Reshaping a nanobody against a bacterial DUF1934 protein

The surface this nanobody covers on its target, a bacterial DUF1934 domain-containing protein, is mostly β-strands and their connecting loops, with aromatic and methionine side chains alongside charged ones. None of these binders has been made or assayed, so structures and outcomes alike are predictions.

Target sequence: MRRKKVLLSVTGIAQDINRQEEADEMRLVTTGELSGDTEQGPWHLRYTETQPDSATTDRITFTMDKGTVTMMREGEVSTSMIFSQGSRYEGSYETPWGALEMGVFPTQVRYRVDDEKGEVVLKYQLDIQGHYSSMREMRIRFARSRRS

Starting nanobody: QVQLQESGGGLVQAGGSLRLSCAASGSTLSKSIPGWYRQAPGKEREFVAGITIFDGKFYADSVKGRFTISRDNAKNTVYLQMNSLKPEDTAVYYCAVHPIYNFGFMLIYSNDNAYWGQGTQVTVSS

Structure prediction before any mutation:
């Protein structure tokens, strides 16, 4: 399995449905690693996120395989989400005092990946225990890092 | 810089009620997980109640049914309504928040980054 260093940008938009708030935007530019077995996948994109007020880092892995995107977060709080268009993912949102039920409803799951670059686009609704809903869009663009 | 100021404590007879308030500045409570904790003399600090940005509410078993947590995002304030107070509820009550970060595809909090108020005394007499 060949591993390639990439420069990546993650952009996200979250709009709370029930709170009439402005959309939250998130942007991260960092380096990561792309790996894959064949031109059809599975592809793995790995990078780290450092929380703003902490030395804690989390490792993020996106796996792109057969039209499905899986996100795994490994850190102080570990979690995963599965994005398969037309399928609800049921998971858990951890809090300091217990877990809440979480639902993910993808409306768009798209990716393309080749040896030089790639893009992942996820659009989905996030529900927490039937009381909170947001519409979310995440775009991940990555390209092979230049050498010397 | 996040600053938290509790108010509403005092002396009350058993069976009475108090409402605690925690006003935040330097941070937006709508992007935080605020909670109430208490510490009685000679005891460790213990969780009382918490509320998420999703209005999920959590209570310690010892206060469930008697205490209600709520918040007002417009006033950047979280409240604890304490009813049917008992002498065992006597403690310093602290407001604390865990910030939430929008990384990847989830809202994530950090246990290590809680911000604490200075506390307000609640004394319940027999």
């Amino acid at each position: 399995m060949r591993r390639k260093k990439v420069l990546l940008s993650v952009t996200g938009i979250a709009q709370d449905i029930n709170r009439q708030e402005e959309a939250d935007e998130m942007r991260l530019v960092t380096t990561g690693e792309l790996s894959g077995d064949t031109e059809q996948g599975p592809w793995h994109l790995r990078y780290t996120e450092t929380q703003p007020d902490s030395a804690t880092t989390d490792r993020i892995t996106f796996t792109m395989d057969k039209g499905t995107v899986t996100m795994m977060r490994e850190g102080e709080v570990s979690t995963s989400m599965i994005f398969s268009q037309g399928s609800r993912y049921e998971g858990s949102y951890e809090t300091p005092w217990g877990a809440l039920e979480m639902g993910v409803f993808p409306t768009q799951v798209r990716y393309r990946v080749d040896d030089e670059k790639g893009e992942v686009v996820l659009k989905y609704q996030l529900d927490i225990q039937g009381h909170y809903s947001s519409m979310r869009e995440m775009r991940i663009r990555f390209a092979r890092s230049r050498r010397s | 810089q996040v600053q938290l100021q509790e108010s509403g404590g005092g002396l009350v007879q058993a069976g009475g009620s108090l409402r605690l308030s925690c006003a935040a500045s330097g941070s937006t409570l709508s992007k935080s997980i605020p909670g109430w904790y208490r510490q009685a003399p000679g005891k460790e600090r213990e969780f009382v109640a918490g509320i998420t940005i999703f209005d999920g509410k959590f209570y310690a078993d010892s206060v469930k049914g008697r205490f209600t947590i709520s918040r007002d995002n417009a006033k950047n304030t979280v409240y604890l309504q304490m009813n049917s107070l008992k002498p065992e509820d006597t403690a310093v009550y602290y407001c604390a928040v865990h910030p939430i970060y929008n990384f990847g595809f989830m809202l994530i909090y950090s246990n290590d980054n809680a911000y604490w108020g200075q506390g307000t005394q609640v004394t319940v007499s027999s």

Numbering is sequential along each chain, not by an antibody scheme. Each mutant is built from and compared with the working design, the best so far.

1. Does the CDR3 mutant P99L/G104P bind at least as well as the starting design? Yes, it is predicted to match it, and the working design stays. Leu99 reaches the target's Asp53, and Pro104 meets its Val10 and Met138, which glycine hardly engaged. Lost contacts with the target's Pro52 and Pro96 may offset these gains.

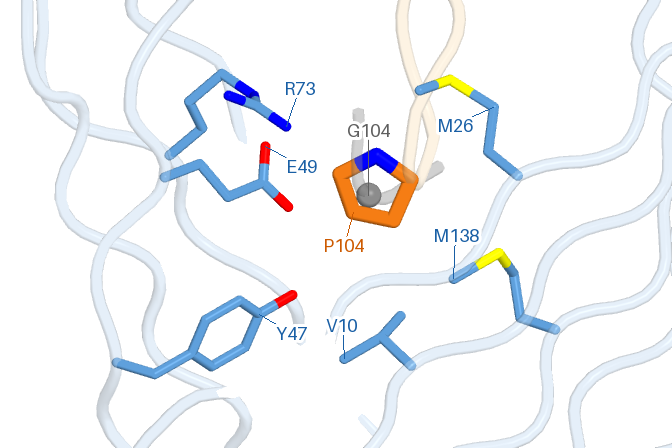
G104P near Val10 and Met138, with the old side chain gray, the new one orange and target residues blue. Each close-up shows one of several predicted models, with close polar atoms joined by dashes; the text goes by what most predictions agree on, which may be fewer bonds.

2. Is the target held less tightly after G35Y in CDR1 and Y101N and S110P in CDR3? Yes, the predicted binding is weaker, and the mutant is dropped. Tyr101 had lain against the target's Gln51 and Pro52 and hydrogen-bonded to Asp53, while Gly35 and Ser110 made only glancing contact. The mutant has no reliable modelled placement, so the cause is unclear.

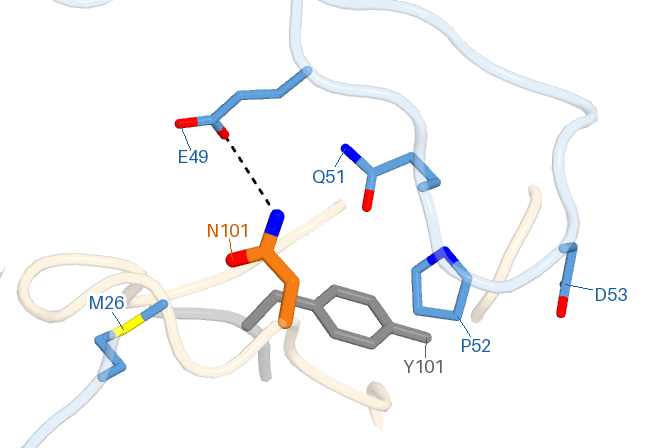
Y101N beside the target's Gln51, Pro52 and Asp53.

3. Is the CDR3 mutant F103T/M106G a worse binder? No, it is computed to be equivalent, and is not adopted. Thr103 rests on the target's Arg73 instead of the stretch from Glu49 to Pro52. Gly106 gives up methionine's contacts with the target's Thr79, Met81, Tyr93 and Met102. Together, these two large side chains appear dispensable.

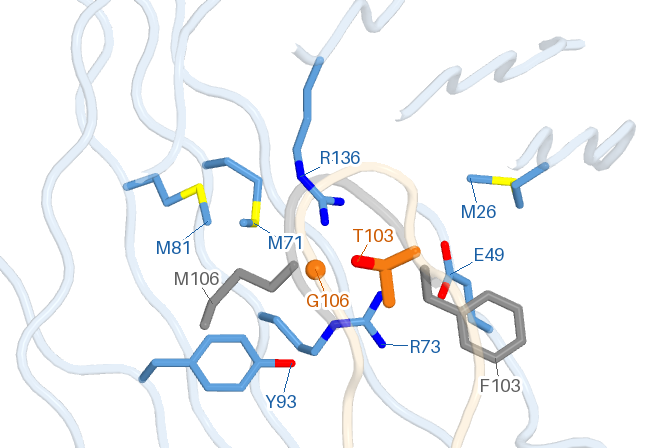
F103T and M106G among the target's Glu49, Arg73, Met81 and Tyr93.

4. What does I33A in CDR1 with G104P in CDR3 do to predicted binding? Improvement, making this the working design. Ala33 keeps the target's Trp97 but lets go of Pro96, and the binder's Thr52 and His98 now also meet Trp97. Pro104 touches the target's Val10 and may stiffen the loop. Since G104P also appeared in a neutral mutant, it cannot simply take the credit.

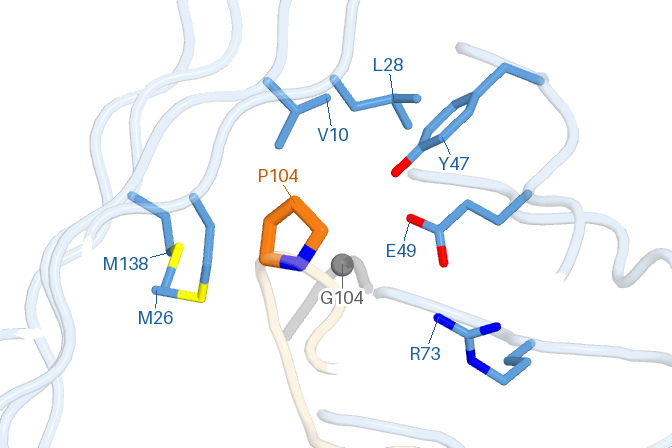
G104P with the target's Val10, Met26 and Met138.

5. How do H98Y, Y101L and N102W in CDR3 affect complex formation? It is predicted to be disfavoured, so they are discarded. Tyr98 keeps histidine's partners, the target's Pro96 and Trp97. Leu101 retains the target's Gln51 but loses Pro52, and Trp102 adds Asp24 to the Met26 contact. A bulky ring may suit that acidic spot poorly, though no change is isolated.

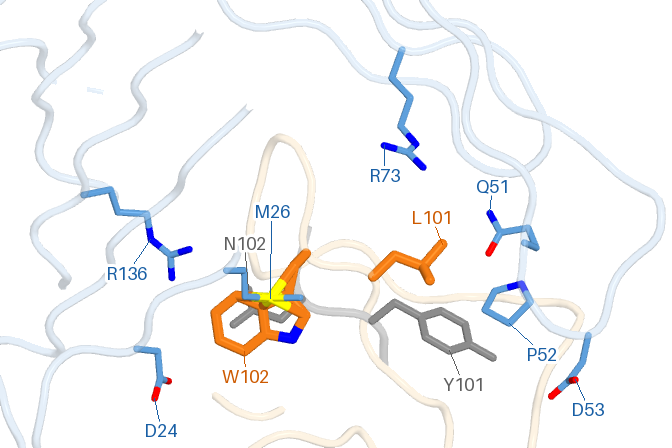
N102W and Y101L near the target's Asp24, Met26, Gln51 and Pro52.

6. Does G50K in CDR2 at least equal the working design? No, it falls short in predicted binding and is set aside. Gly50 just grazes the target's Trp97, and with lysine the complex cannot be modelled with confidence. A long, charged side chain probably crowds the space this ring needs.

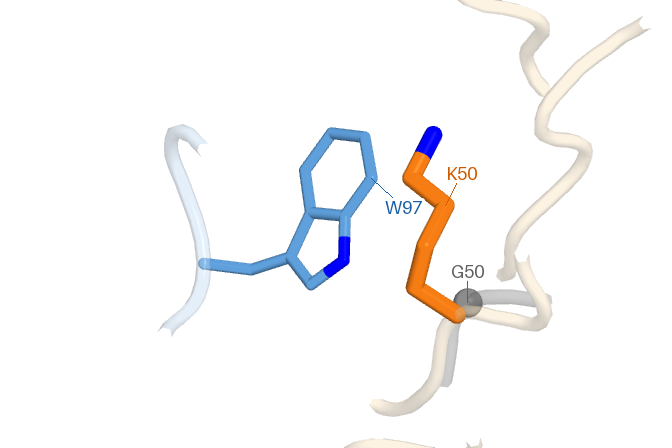
G50K next to the target's Trp97.

7. Do N102R and F105M in CDR3 loosen the hold on the target? No, a tighter hold is expected, and both carry forward. Arg102 keeps asparagine's contact with the target's Met26 and adds a salt bridge to Asp24. Met105 trades the target's Val10 and Ile140 for Met71, Met81 and Phe83, keeps Phe62 and Met138, and adds a backbone hydrogen bond to Arg136. Charge pairing and a flexible fit in this hydrophobic pocket may both help.

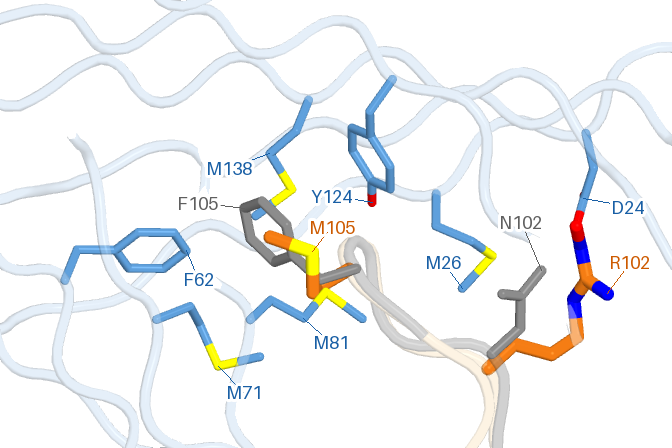
F105M and N102R with the target's Asp24, Met26, Phe62, Met71 and Met81.

8. Is M106G alone, in CDR3, worse for binding? No, the prediction is about level, and Met106 stays. Glycine forfeits packing against the target's Thr79, Met81 and Tyr93, and the binder's Met105 loses its backbone hydrogen bond to Tyr124. The contacts do not explain why this costs so little.

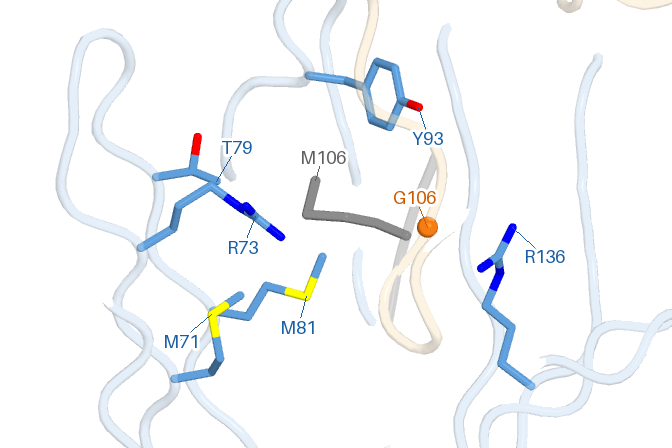
M106G near the target's Thr79, Met81 and Tyr93.

9. What verdict describes the predicted effect of D55G in CDR2 with Y101V and S110A in CDR3? Decline, so the working design stands. Positions 55 and 110 make little contact before or after. Val101 only brushes the target's Gln51, whereas tyrosine covered Gln51 through Asp53 and hydrogen-bonded to Asp53. Losing that reach is the likeliest cause.

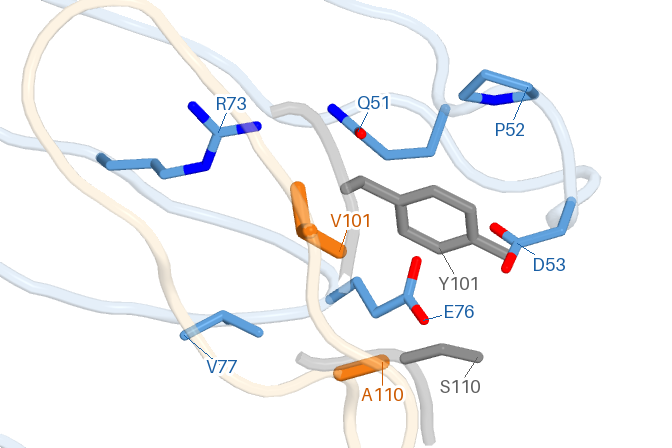
Y101V and S110A near the target's Gln51, Pro52, Asp53 and Glu76.

10. What happens to complex formation with T52E, F54V and F58I in CDR2? It is computed to be less favourable, and the mutant is rejected. The original residues spread across the target's Tyr93, Thr95, Trp97 through Leu100, Ile128 and Tyr132. Their replacements reach only Trp97 and Ile128. Removing two rings and adding a charge probably suits this largely hydrophobic patch badly.

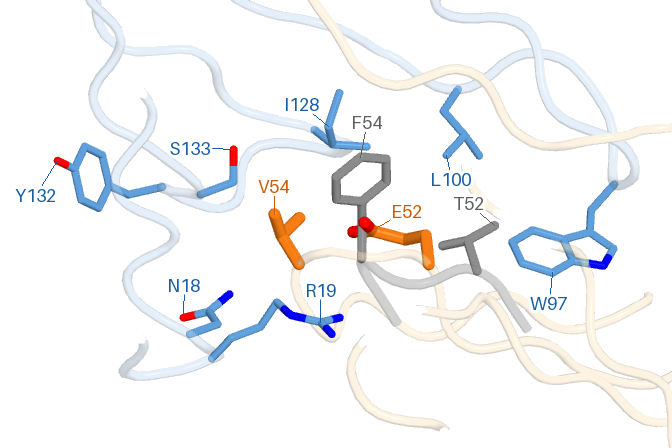
F54V and T52E with the target's Trp97, Leu100, Ile128 and Tyr132.

11. Can F103T alone, in CDR3, keep up with the working design? Yes, it surpasses it in predicted binding and takes its place. Phenylalanine lay along the target's Glu49, Thr50 and Gln51, whereas threonine nestles against Arg73 and hydrogen-bonds to it. A small polar residue seems to suit this charged spot, although the same change brought no net gain alongside M106G in an earlier background.

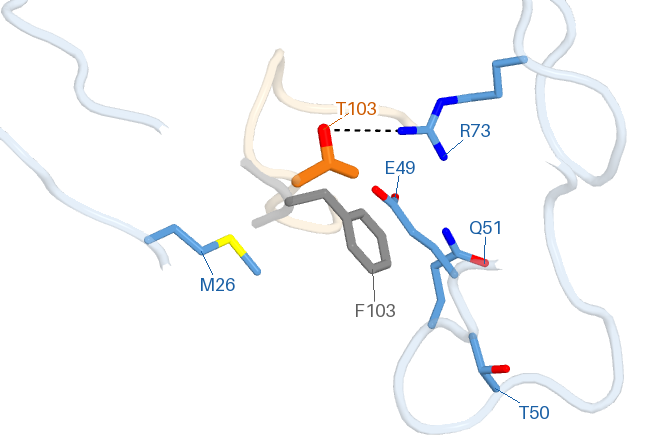
F103T beside the target's Glu49, Gln51 and Arg73.

12. Is the target bound less tightly after F54Y in CDR2 and L107N in CDR3? No, about as tightly in the prediction, and neither is kept. Tyr54 preserves the ring's contacts with the target's Tyr93, Ile128 and Tyr132, adding hydrogen bonds to Tyr93 and His131. Asn107 keeps leucine's hydrogen bond to the target's Tyr93, which uses the binder's backbone and so may tolerate different side chains.

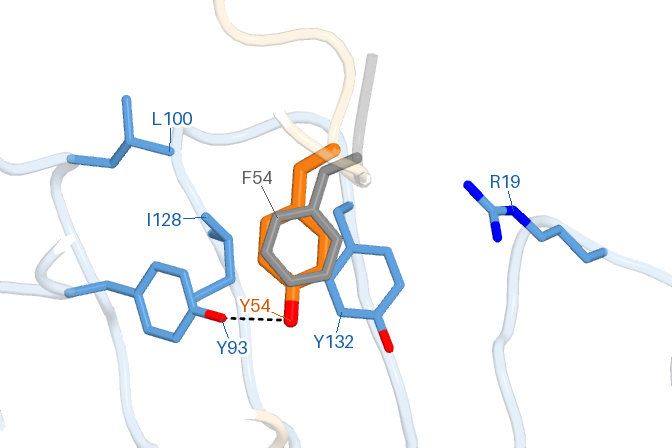
F54Y among the target's Tyr93, Ile128 and Tyr132.

13. Does G35I in CDR1 with R102T in CDR3 make a poorer binder? Yes, it is modelled as poorer, and is not retained. Thr102 still touches the target's Met26 but cannot form arginine's salt bridge to Asp24. Ile35 presses on the target's Pro96 and Trp97, while CDR2 loses contact with Tyr93, Thr95 and Gly98. Lost charge or crowding could each be responsible.

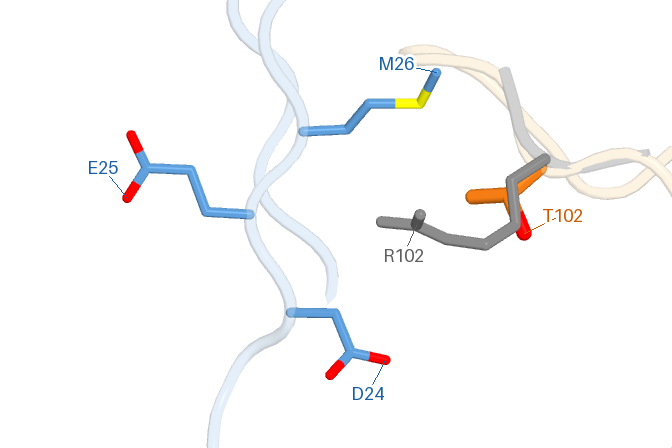
R102T beside the target's Asp24, Glu25 and Met26.

14. How do I108V, N111L and D112S in CDR3 alter expected binding? Improvement, and they join the working design. Ser112 replaces a negative charge near the target's Glu76 with hydrogen bonds to it. Leu111 lies against the target's Glu76, Val77 and Pro96, where asparagine made scant contact. Val108 keeps the target's Arg73 but releases Gln51 and Val77. Less repulsion and added packing are both plausible reasons.

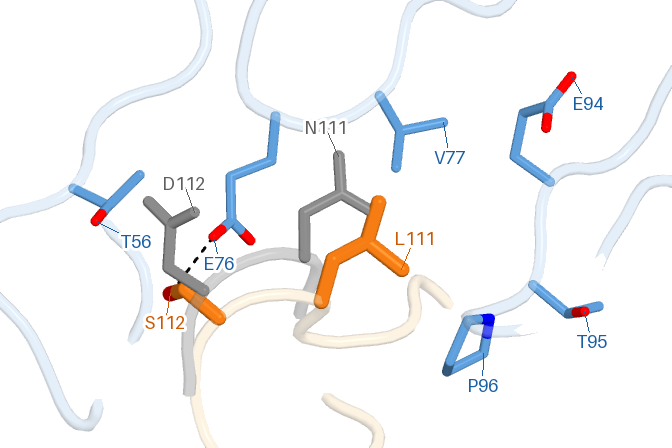
N111L and D112S near the target's Glu76, Val77 and Pro96.

15. How does complex formation respond to G50V and I51M in CDR2 with H98F in CDR3? It is predicted to suffer, so the working design remains. Val50 presses on the target's Trp97, which glycine only skimmed, and Met51 has no lasting contact. Phe98 loses histidine's contact with the target's Pro96. Extra bulk around Trp97 may be to blame.

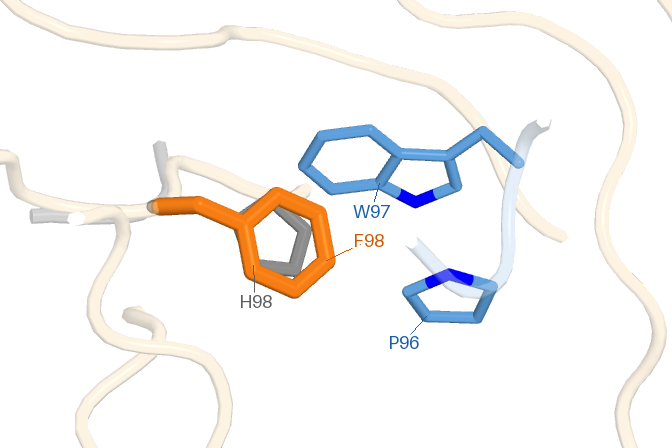
H98F beside the target's Pro96 and Trp97.

16. Does the CDR2 mutant G50P/T52I reach the working design's standard? No, its computed binding is weaker, and it is dropped. Pro50 leans on the target's Trp97, and Ile52 loses threonine's contact with Thr95. The binder's Phe54 also slips off the target's Tyr93 and Ile128, suggesting that filling position 50 displaces CDR2.

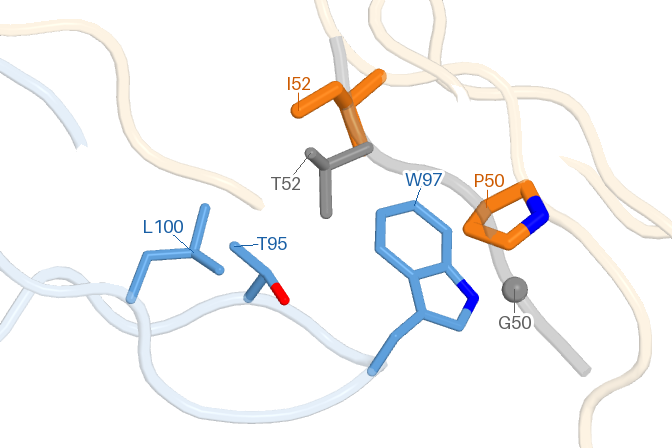
T52I and G50P near the target's Thr95, Trp97 and Leu100.

The best design is mutant 14, which carries I33A, N102R, F103T, G104P, F105M, I108V, N111L and D112S and is predicted to bind far better than the start.

Its sequence: QVQLQESGGGLVQAGGSLRLSCAASGSTLSKSAPGWYRQAPGKEREFVAGITIFDGKFYADSVKGRFTISRDNAKNTVYLQMNSLKPEDTAVYYCAVHPIYRTPMMLVYSLSNAYWGQGTQVTVSS

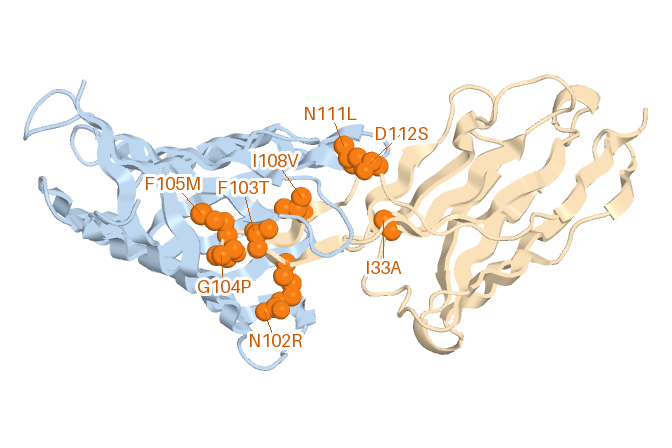
The whole final complex, with the target pale blue, the binder pale orange and side chains that differ from the start as orange spheres.

The predictions favor a binder that surrounds the target's Trp97 while leaving it room. The binder's Ala33, Thr52, Phe58, His98 and framework Tyr37 and Phe47 line that site, and an aromatic ring at 54 covers the target's Tyr93, Ile128 and Tyr132.

In CDR3, they favor tyrosine at 101 against the target's Gln51 and Pro52, arginine at 102 for Asp24, and threonine at 103 for Arg73. Proline at 104 and methionine at 105 suit the hydrophobic strand residues, while leucine at 111 and serine at 112 suit the Glu76 loop. Positions 106 and 107 appear tolerant.

What to avoid is less certain, since most changes came in groups. Every mutant that enlarges Gly35 or Gly50, replaces Thr52, His98 or Tyr101, or removes the CDR2 rings is predicted to bind worse, and an acidic residue facing the target's Glu76 also looks unhelpful.